The target is the CXXX repeat peptide modification system protein from Eubacteriales.

Target sequence: MMNHIKVGKVTVAEKNFMLPIYNRRASLEELILTVSEKVHPDLYGKINNDLASTRIEYDNWWQKMQQKYSWKVNQNGYWIMDFNTCEVMLNEECEQANV

Starting binder, a nanobody numbered sequentially along its chain: QVQLVESGGGLVRTGGSLRLSCAASGSTSGIQYFKWYRQAPGLQREWIATISFTQPTAYASSVEGRFTGSRENEETVYLYLNNLEPEDTAVYYCEVFIATTRQKYWGQGTQVTVSS

This is the structural model for those sequences.
């Protein structure tokens, strides 16, 4: 069972910076599944390299958020952002809450 | 389906160091975090660290300051074990969480043995 706890917000500028990175990462992750490395090795390689670079940008943005904000952290959780509200939620798995 | 393989365990003396690895393969899209656990004989499984892609790495108090988790990429994480003590002797397990399917996967573990 997942709990969602609002832990904070990012600025609109911070959200606007991440939005294209998020969308590009998602698109490349879908695209690479449709291309055979054996049949199209150069295209696969280009997509894979673009995905790796985009993932670095994605990680760097979250690292900046970690450094700037001191939001709640949990052993069973992760942060997600709502691009409409700029709200950041801690999603956490409920650990034996109903034992 | 996701497969996890832990490696890097071994026999070391008190005060020694090891680097454990956890490599995920298969349908790894959507991984949100990796966890490290350990289990010594006759004891309950103990959470050690959570390496998230978004929140800071979290540590159990028993290992904070001695163990460091890091992520190489989307499918591979490490756990650096420093200043090892005999009480750190256990099988170390890696677990991954896939948010899109809400599935958890774990490996067979890697044995760490710390001698006096």
């Amino acid at each position: 069972m997942m709990n969602h706890i609002k832990v904070g917000k990012v600025t609109v500028a911070e959200k606007n910076f991440m939005l294209p990175i998020y969308n590009r990462r998602a698109s490349l992750e879908e695209l690479i599944l449709t291309v055979s490395e054996k049949v199209h090795p150069d295209l696969y390689g280009k997509i894979n390299n673009d995905l790796a670079s985009t993932r670095i940008e994605y990680d760097n943005w979250w690292q900046k958020m970690q450094q700037k904000y001191s939001w709640k952290v949990n052993q069973n959780g992760y942060w997600i952002m709502d691009f409409n509200t700029c709200e950041v939620m801690l999603n956490e798995e409920c650990e034996q809450a109903n034992v | 389906q996701v497969q996890l393989v832990e490696s890097g365990g071994g026999l070391v003396r008190t005060g020694g160091s090891l680097r454990l690895s956890c490599a995920a393969s298969g349908s790894t899209s959507g991984i949100q975090y990796f966890k490290w656990y350990r289990q010594a004989p006759g004891l309950q499984r103990e959470w050690i660290a959570t390496i998230s892609f978004t929140q800071p790495t979290a540590y159990a108090s028993s290992v904070e300051g001695r163990f460091t988790g890091s992520r190489e990429n989307e499918e591979t994480v490490y756990l650096y074990l420093n200043n090892l003590e005999p009480e750190d002797t256990a099988v170390y397990y890696c677990e991954v969480f896939i948010a899109t399917t809400r599935q958890k996967y774990w490996g067979q573990g890697t044995q760490v043995t710390v001698s006096s």

The structures and binding effects described here all come from computation, and none has been measured.

Q: What happens when the binder takes Gln32Phe in CDR1, Pro56Leu in CDR2 and Phe97Arg in CDR3?

A: The trio is predicted to impair binding severely, leaving no reliable model of the complex. In the starting design, Gln32 and Phe97 both lie against the target's Tyr78, Phe97 also meets its Met2, and Pro56 rests on its Gln66, Val73 and Trp79. Three contact points change at once, so none can be singled out.

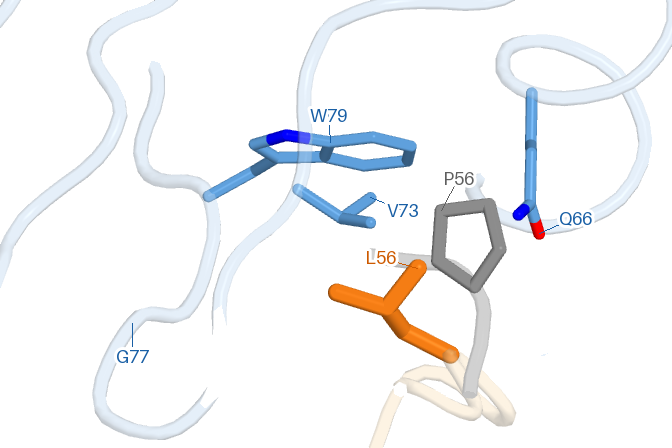
Pro56Leu near the target's Gln66, Val73 and Trp79, with the old side chain gray, the new one orange and target residues blue. These views use one predicted model apiece and draw its polar contacts as dashes; the text counts only contacts that most of the models share.

Q: How does the starting design respond to Ser29Trp in CDR1 with Thr50Glu and Thr54Leu in CDR2?

A: The calculation strongly disfavors them and finds no dependable placement. Binder Ser29 has no lasting contact, but Thr50 hydrogen-bonds to the backbone of target Gln75, and Thr54 to that of target Trp79 while nestling against Trp62. Longer side chains lacking threonine's hydroxyl may fit these spots poorly.

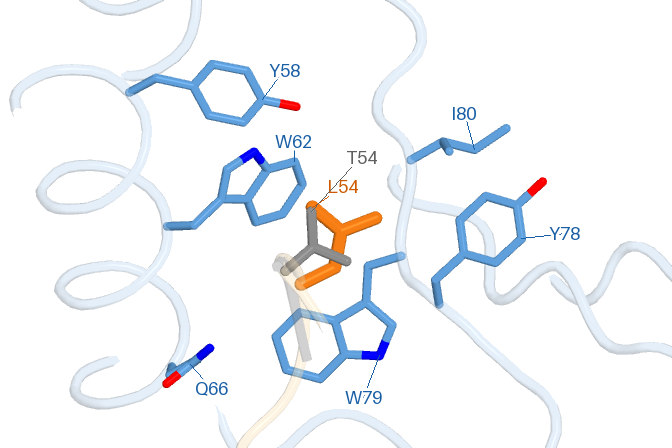
Thr54Leu overlaid on the earlier pose, near the target's Trp62, Gln66 and Trp79.

Q: What does removing a hydroxyl from CDR1, through Tyr33Phe, do?

A: It is predicted to improve binding, and this design becomes the current lead. The binder's ring keeps the target's Asn76 and Tyr78 and adds Gly77, while binder Lys35 loses its packing against Asn76. Without the hydroxyl, the ring may settle more closely where the target's loop becomes a strand.

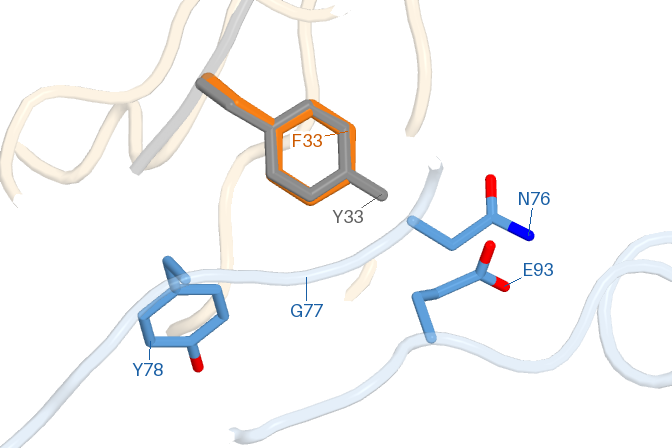
Tyr33Phe beside the target's Asn76, Gly77 and Tyr78.

Q: How does the current lead fare with Phe53Tyr in CDR2 and Arg102Gln in CDR3?

A: The pair is disfavored by the calculation. Binder Tyr53 only grazes the target's Asp59 and Trp62, as phenylalanine does, and also brushes Tyr58. Binder Gln102 makes fuller contact with target Met2 than arginine does. These contacts do not explain the setback.

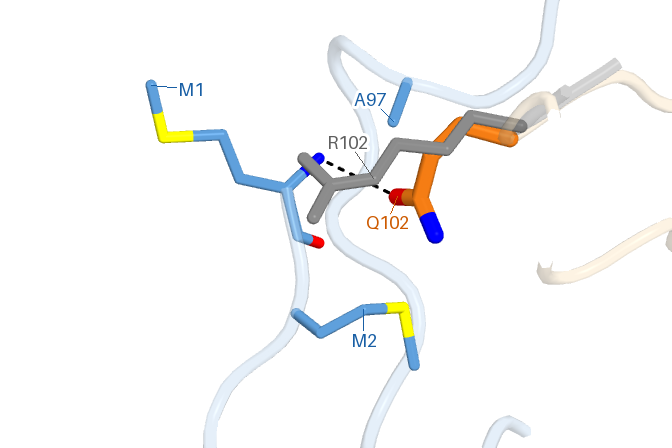
Arg102Gln near the target's Met1 and Met2.

Q: What follows from Gln55Leu alone, in CDR2?

A: Predicted binding is greatly impaired, and no trustworthy pose emerges. The binder's Gln55 lies against target Val73, Tyr78 and Trp79, hydrogen-bonds to the backbone of Asn74 and Gly77, and uses its own backbone to bond with Gln66. Leucine suits hydrophobic neighbors but has no amide, so it probably leaves the target's backbone groups without a partner.

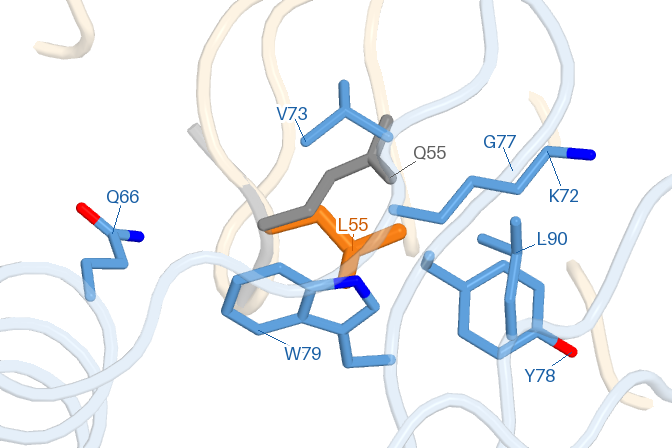
Gln55Leu overlaid on the earlier pose, among the target's Val73, Gly77, Tyr78 and Trp79.

Q: And what of Ala58Leu, further along CDR2?

A: This change is heavily disfavored by the calculation, which cannot place the binder reliably. Binder Ala58 only skims the target's Val73 and Asn74. A larger side chain might be expected to fill that gap, and the contacts do not reveal why this variant fares so poorly.

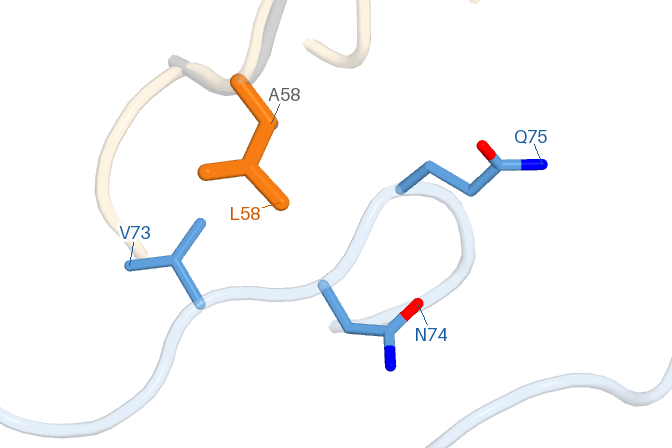
Ala58Leu overlaid on the earlier pose, beside the target's Val73, Asn74 and Gln75.

Q: What comes of combining Ser29Trp with the CDR3 changes Arg102Leu and Lys104Arg?

A: Together they are predicted to impair binding. The binder's Trp29 reaches the target's Glu29, and Arg104 keeps lysine's salt bridge to target Glu93 while adding packing there. Binder Leu102 loses arginine's faint touch on target Met2. Little is visibly lost, so the cause is unclear.

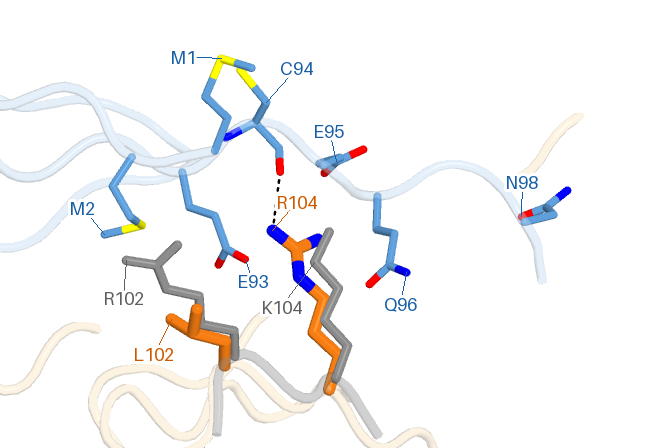
Lys104Arg and Arg102Leu near the target's Met2 and Glu93.

Q: What does Ser29Trp do by itself?

A: The calculation disfavors it. Where the binder's serine has no stable partner, tryptophan merely brushes the target's Leu33 and Arg55. In this setting, the large ring seems to find little to bury itself against.

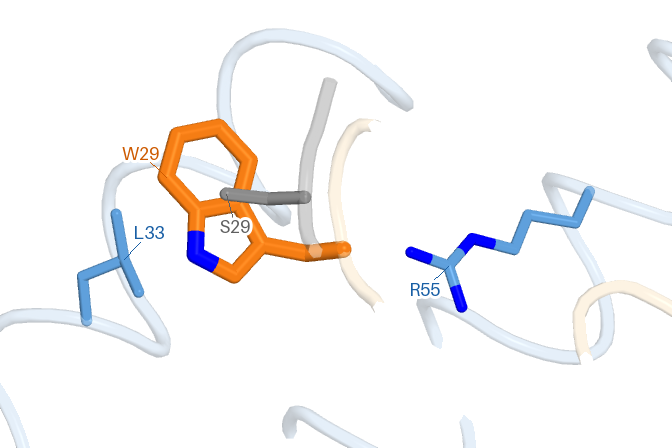
Ser29Trp near the target's Leu33 and Arg55.

Q: What if Ser29Trp comes with Thr57Asn and Ala58Leu in CDR2?

A: This combination is predicted to improve binding, and all three changes enter the current lead. Binder Leu58 now lies along the target's loop at Val73, Asn74 and Gln75, which alanine hardly reaches, and binder Trp29 rests on the target's helical Glu29. Binder position 57 has no lasting contact before or after.

Ser29Trp and Ala58Leu are each disfavored alone, so their effects evidently depend on context. Asn57 might adjust the CDR2 backbone to accommodate leucine, but no variant isolates its role.

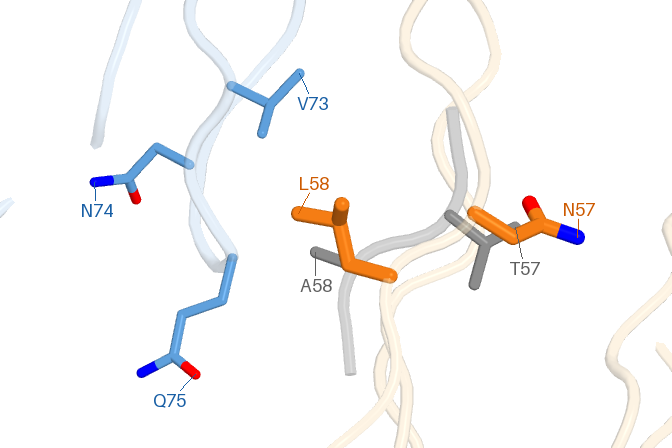
Ala58Leu and Thr57Asn beside the target's Val73, Asn74 and Gln75.

Q: How do Thr54Leu, Gln55Ile and Lys104His affect the current lead?

A: They are strongly disfavored by the calculation, and the binder adopts a different pose. Its Leu54 and Ile55 leave the target's Trp79 region for a hydrophobic patch of Leu28, Leu31, Leu43 and Ile47. Its His104 hydrogen-bonds to target Glu30, replacing lysine's salt bridge to Glu93. The lost polar groups probably help specify where the binder sits.

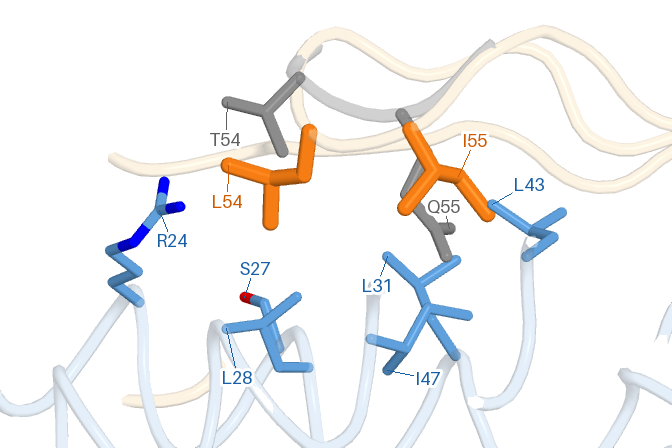
Gln55Ile and Thr54Leu, with the old binder overlaid on the new pose, near the target's Leu28, Leu31, Leu43 and Ile47.

Q: What happens when the reversion Trp29Ser is paired with Gln55Pro?

A: A large impairment of binding is predicted, with no credible pose. The binder gives up Trp29's contact with target Glu29, though earlier designs dock with serine there. Gln55Pro is the likelier cause, since proline removes the amide that bonds to the target's backbone and also constrains CDR2.

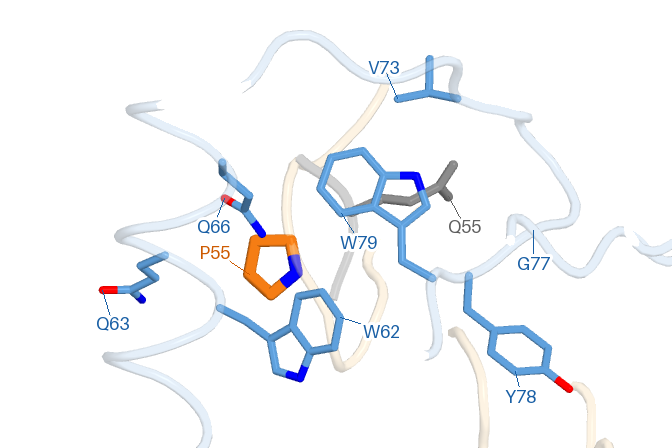
Gln55Pro overlaid on the earlier pose, near the target's Gln66, Val73, Gly77 and Trp79.

Q: What is the effect of Pro56Thr on its own?

A: The calculation disfavors it sharply and yields no reliable complex. In the current lead, binder Pro56 sits against the target's Gln66 and Trp79. Proline offers a compact nonpolar ring and a restricted backbone, which may hold the binder's neighboring Thr54 and Gln55 in position. Threonine supplies neither.

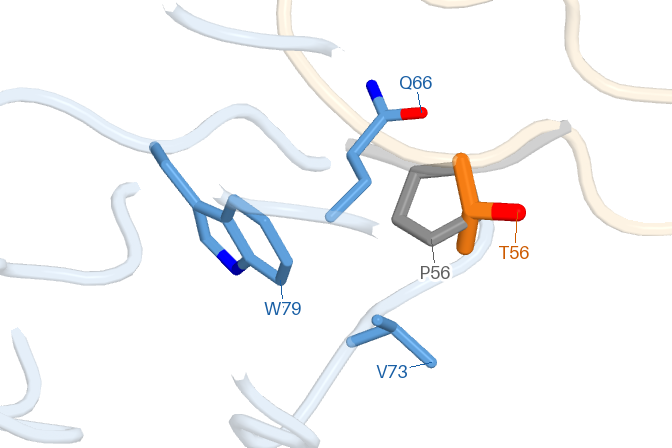
Pro56Thr overlaid on the earlier pose, near the target's Gln66, Val73 and Trp79.

Q: How do Phe53Tyr, Gln55Trp and Lys104Asn perform together?

A: They are predicted to impair binding greatly, and the placement becomes uncertain. Binder Phe53 has only glancing contacts to lose, but neutral Asn104 cannot form a salt bridge with target Glu93. A bulky Trp55 is also unlikely to reproduce glutamine's hydrogen bonds to target Asn74 and Gly77. The cost cannot be divided among them.

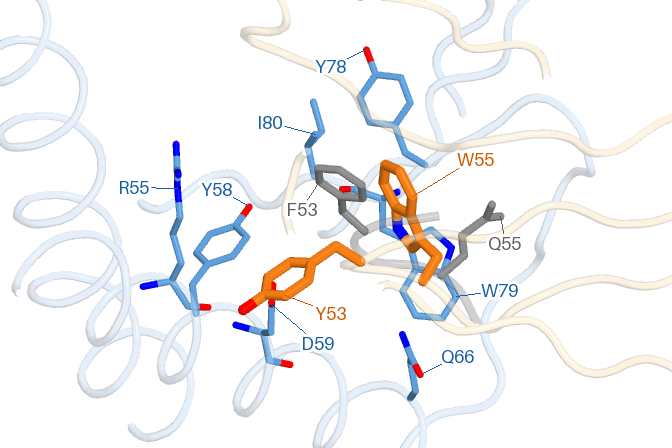
Gln55Trp and Phe53Tyr overlaid on the earlier pose, near the target's Tyr58, Asp59, Tyr78 and Trp79.

Q: What about the adjacent changes Phe53Leu and Thr54Tyr?

A: These are strongly disfavored by the calculation. Binder Leu53 stays peripheral, skimming target Asp59 and Gln63. Binder Tyr54 lies against target Tyr58 and Trp62 but loses threonine's contact with Trp79 and its hydrogen bonds to Trp79 and Gln66.

Elsewhere, the binder's Trp29 gains target Arg25 and Ala26, and its Phe33 trades Gly77 for Glu93. Its Thr50 loses packing on target Gln75, and its Gln55 loses the bond to Gln66. The larger ring at position 54 may be prying CDR2 out of place.

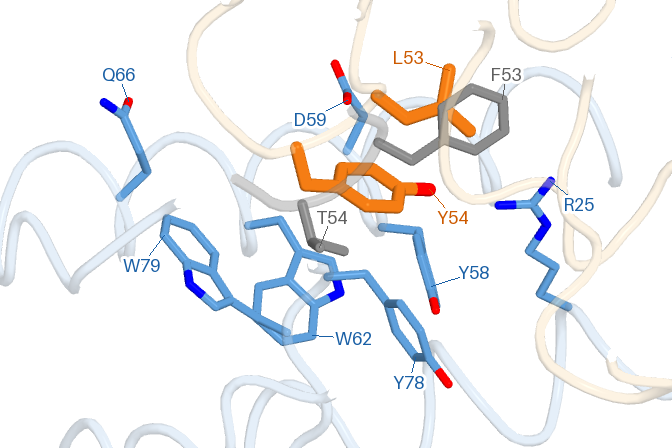
Thr54Tyr and Phe53Leu near the target's Tyr58, Asp59, Trp62 and Trp79.

Q: Where do Phe53Arg and Pro56Ser leave the design?

A: Binding is predicted to be badly impaired, with no dependable pose. Arginine at binder position 53 could in principle pair with target Asp59, but no model supports that. Serine removes the binder's proline ring from target Gln66 and Trp79, which would fit the result for Pro56Thr.

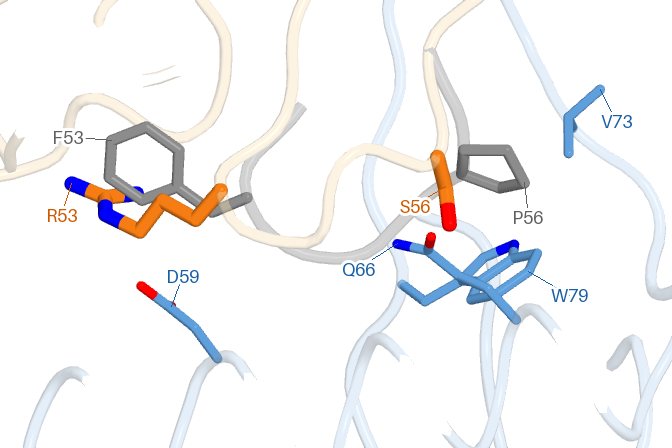
Pro56Ser and Phe53Arg overlaid on the earlier pose, near the target's Asp59, Gln66 and Trp79.

Q: What does trimming a CDR3 side chain, with Ile98Val, do?

A: Predicted binding is essentially unchanged, and the current lead keeps isoleucine. Neither residue has a lasting contact with the target, and both are hydrophobic and beta-branched, which probably makes them interchangeable here.

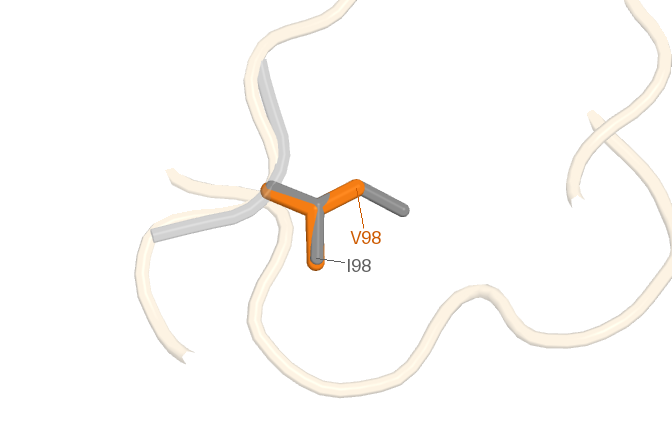
Ile98Val, with no target residue close enough to be drawn.

Q: How does the binder respond to Phe33Val, Thr54Asn and Leu58Asn?

A: The calculation disfavors the set by a wide margin, and the pose shifts. Binder Val33 keeps target Gly77 and Tyr78 but loses Asn76, while binder Asn58 only brushes target Asn74 and Gln75. Binder Asn54 retains threonine's contacts with target Trp62 and Trp79 but loses the backbone bond to Gln66.

The binder's Gln55 also loses its bonds to target Gln66 and Gly77, and its Thr50 no longer packs against Gln75. New contacts from binder Trp29 to target Tyr22, Arg25 and Ala26 apparently cannot offset the looser hold on the loop.

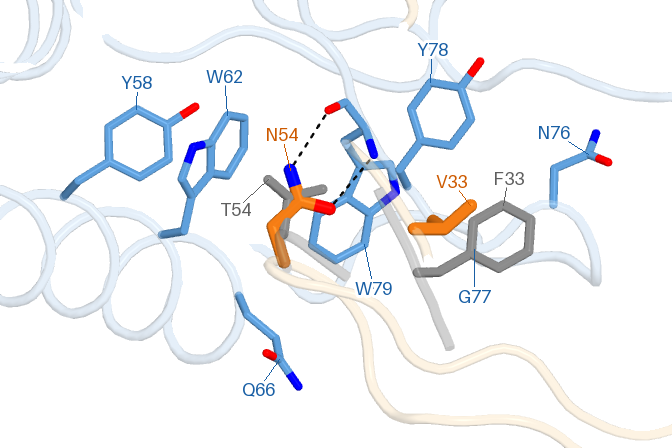
Thr54Asn and Phe33Val near the target's Trp62, Asn76, Tyr78 and Trp79.

Q: What results from Ser52Gly in CDR2 together with Arg102Leu?

A: The pair is favored by the calculation and joins the current lead. Binder Gly52 gives up serine's light touch on target Gly77 and Tyr78, and binder Leu102 lies against target Met2, as arginine does in the preceding lead. Glycine may relax CDR2, and leucine is a natural match for methionine, but the contacts do not establish which helps.

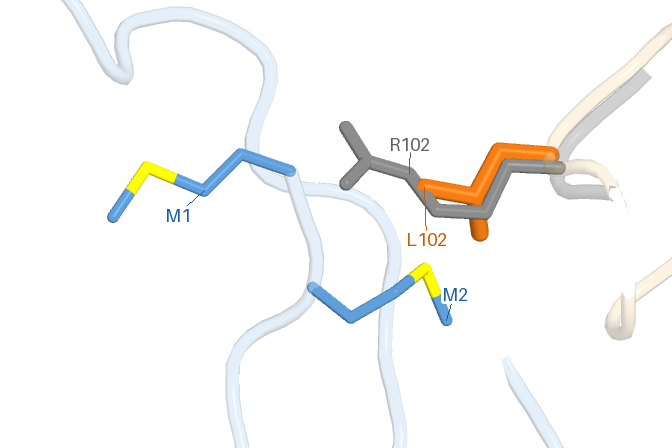
Arg102Leu beside the target's Met1 and Met2.

That design is the best overall, strongly favored over the start and with a confidently predicted interface. It carries Ser29Trp, Tyr33Phe, Ser52Gly, Thr57Asn, Ala58Leu and Arg102Leu.

Final sequence: QVQLVESGGGLVRTGGSLRLSCAASGSTWGIQFFKWYRQAPGLQREWIATIGFTQPNLYASSVEGRFTGSRENEETVYLYLNNLEPEDTAVYYCEVFIATTLQKYWGQGTQVTVSS

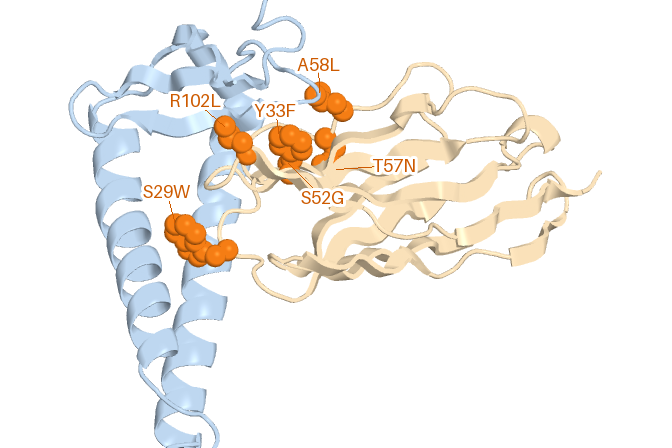
The final complex, with the target pale blue, the binder pale orange and side chains that differ from the start as orange spheres.

The predictions favor a binder that grips the target's loop and strand from Val73 to Trp79, along with helical Trp62 and Gln66. At the center they favor a small polar Thr54, the amide of Gln55 for bonding to the target's backbone, and the rigid ring of Pro56. Every trial that replaces one of these binder residues is strongly disfavored, although only Gln55 and Pro56 are changed alone.

Around that core, the models favor binder Phe33 against target Asn76 to Tyr78, with Lys35 and Thr50 supplying hydrogen bonds to Asn76 and Gln75, and Trp47 resting on Gln75. Nonpolar Phe97 and Leu102 cover target Met2, while Gln32 and Ala99 flank target Tyr78. The binder's Lys104 pairs with target Glu93, and its framework Arg71 and Glu74 pair with target Asp59 and Arg55, though these framework residues are never varied.

Binder Leu58 and Trp29 are favored only when introduced together with Asn57, and Trp29 is not among the final contacts, so neither should be borrowed alone. Above all, the predictions argue against trading CDR2's hydrogen bonds for hydrophobic bulk, or giving up its proline.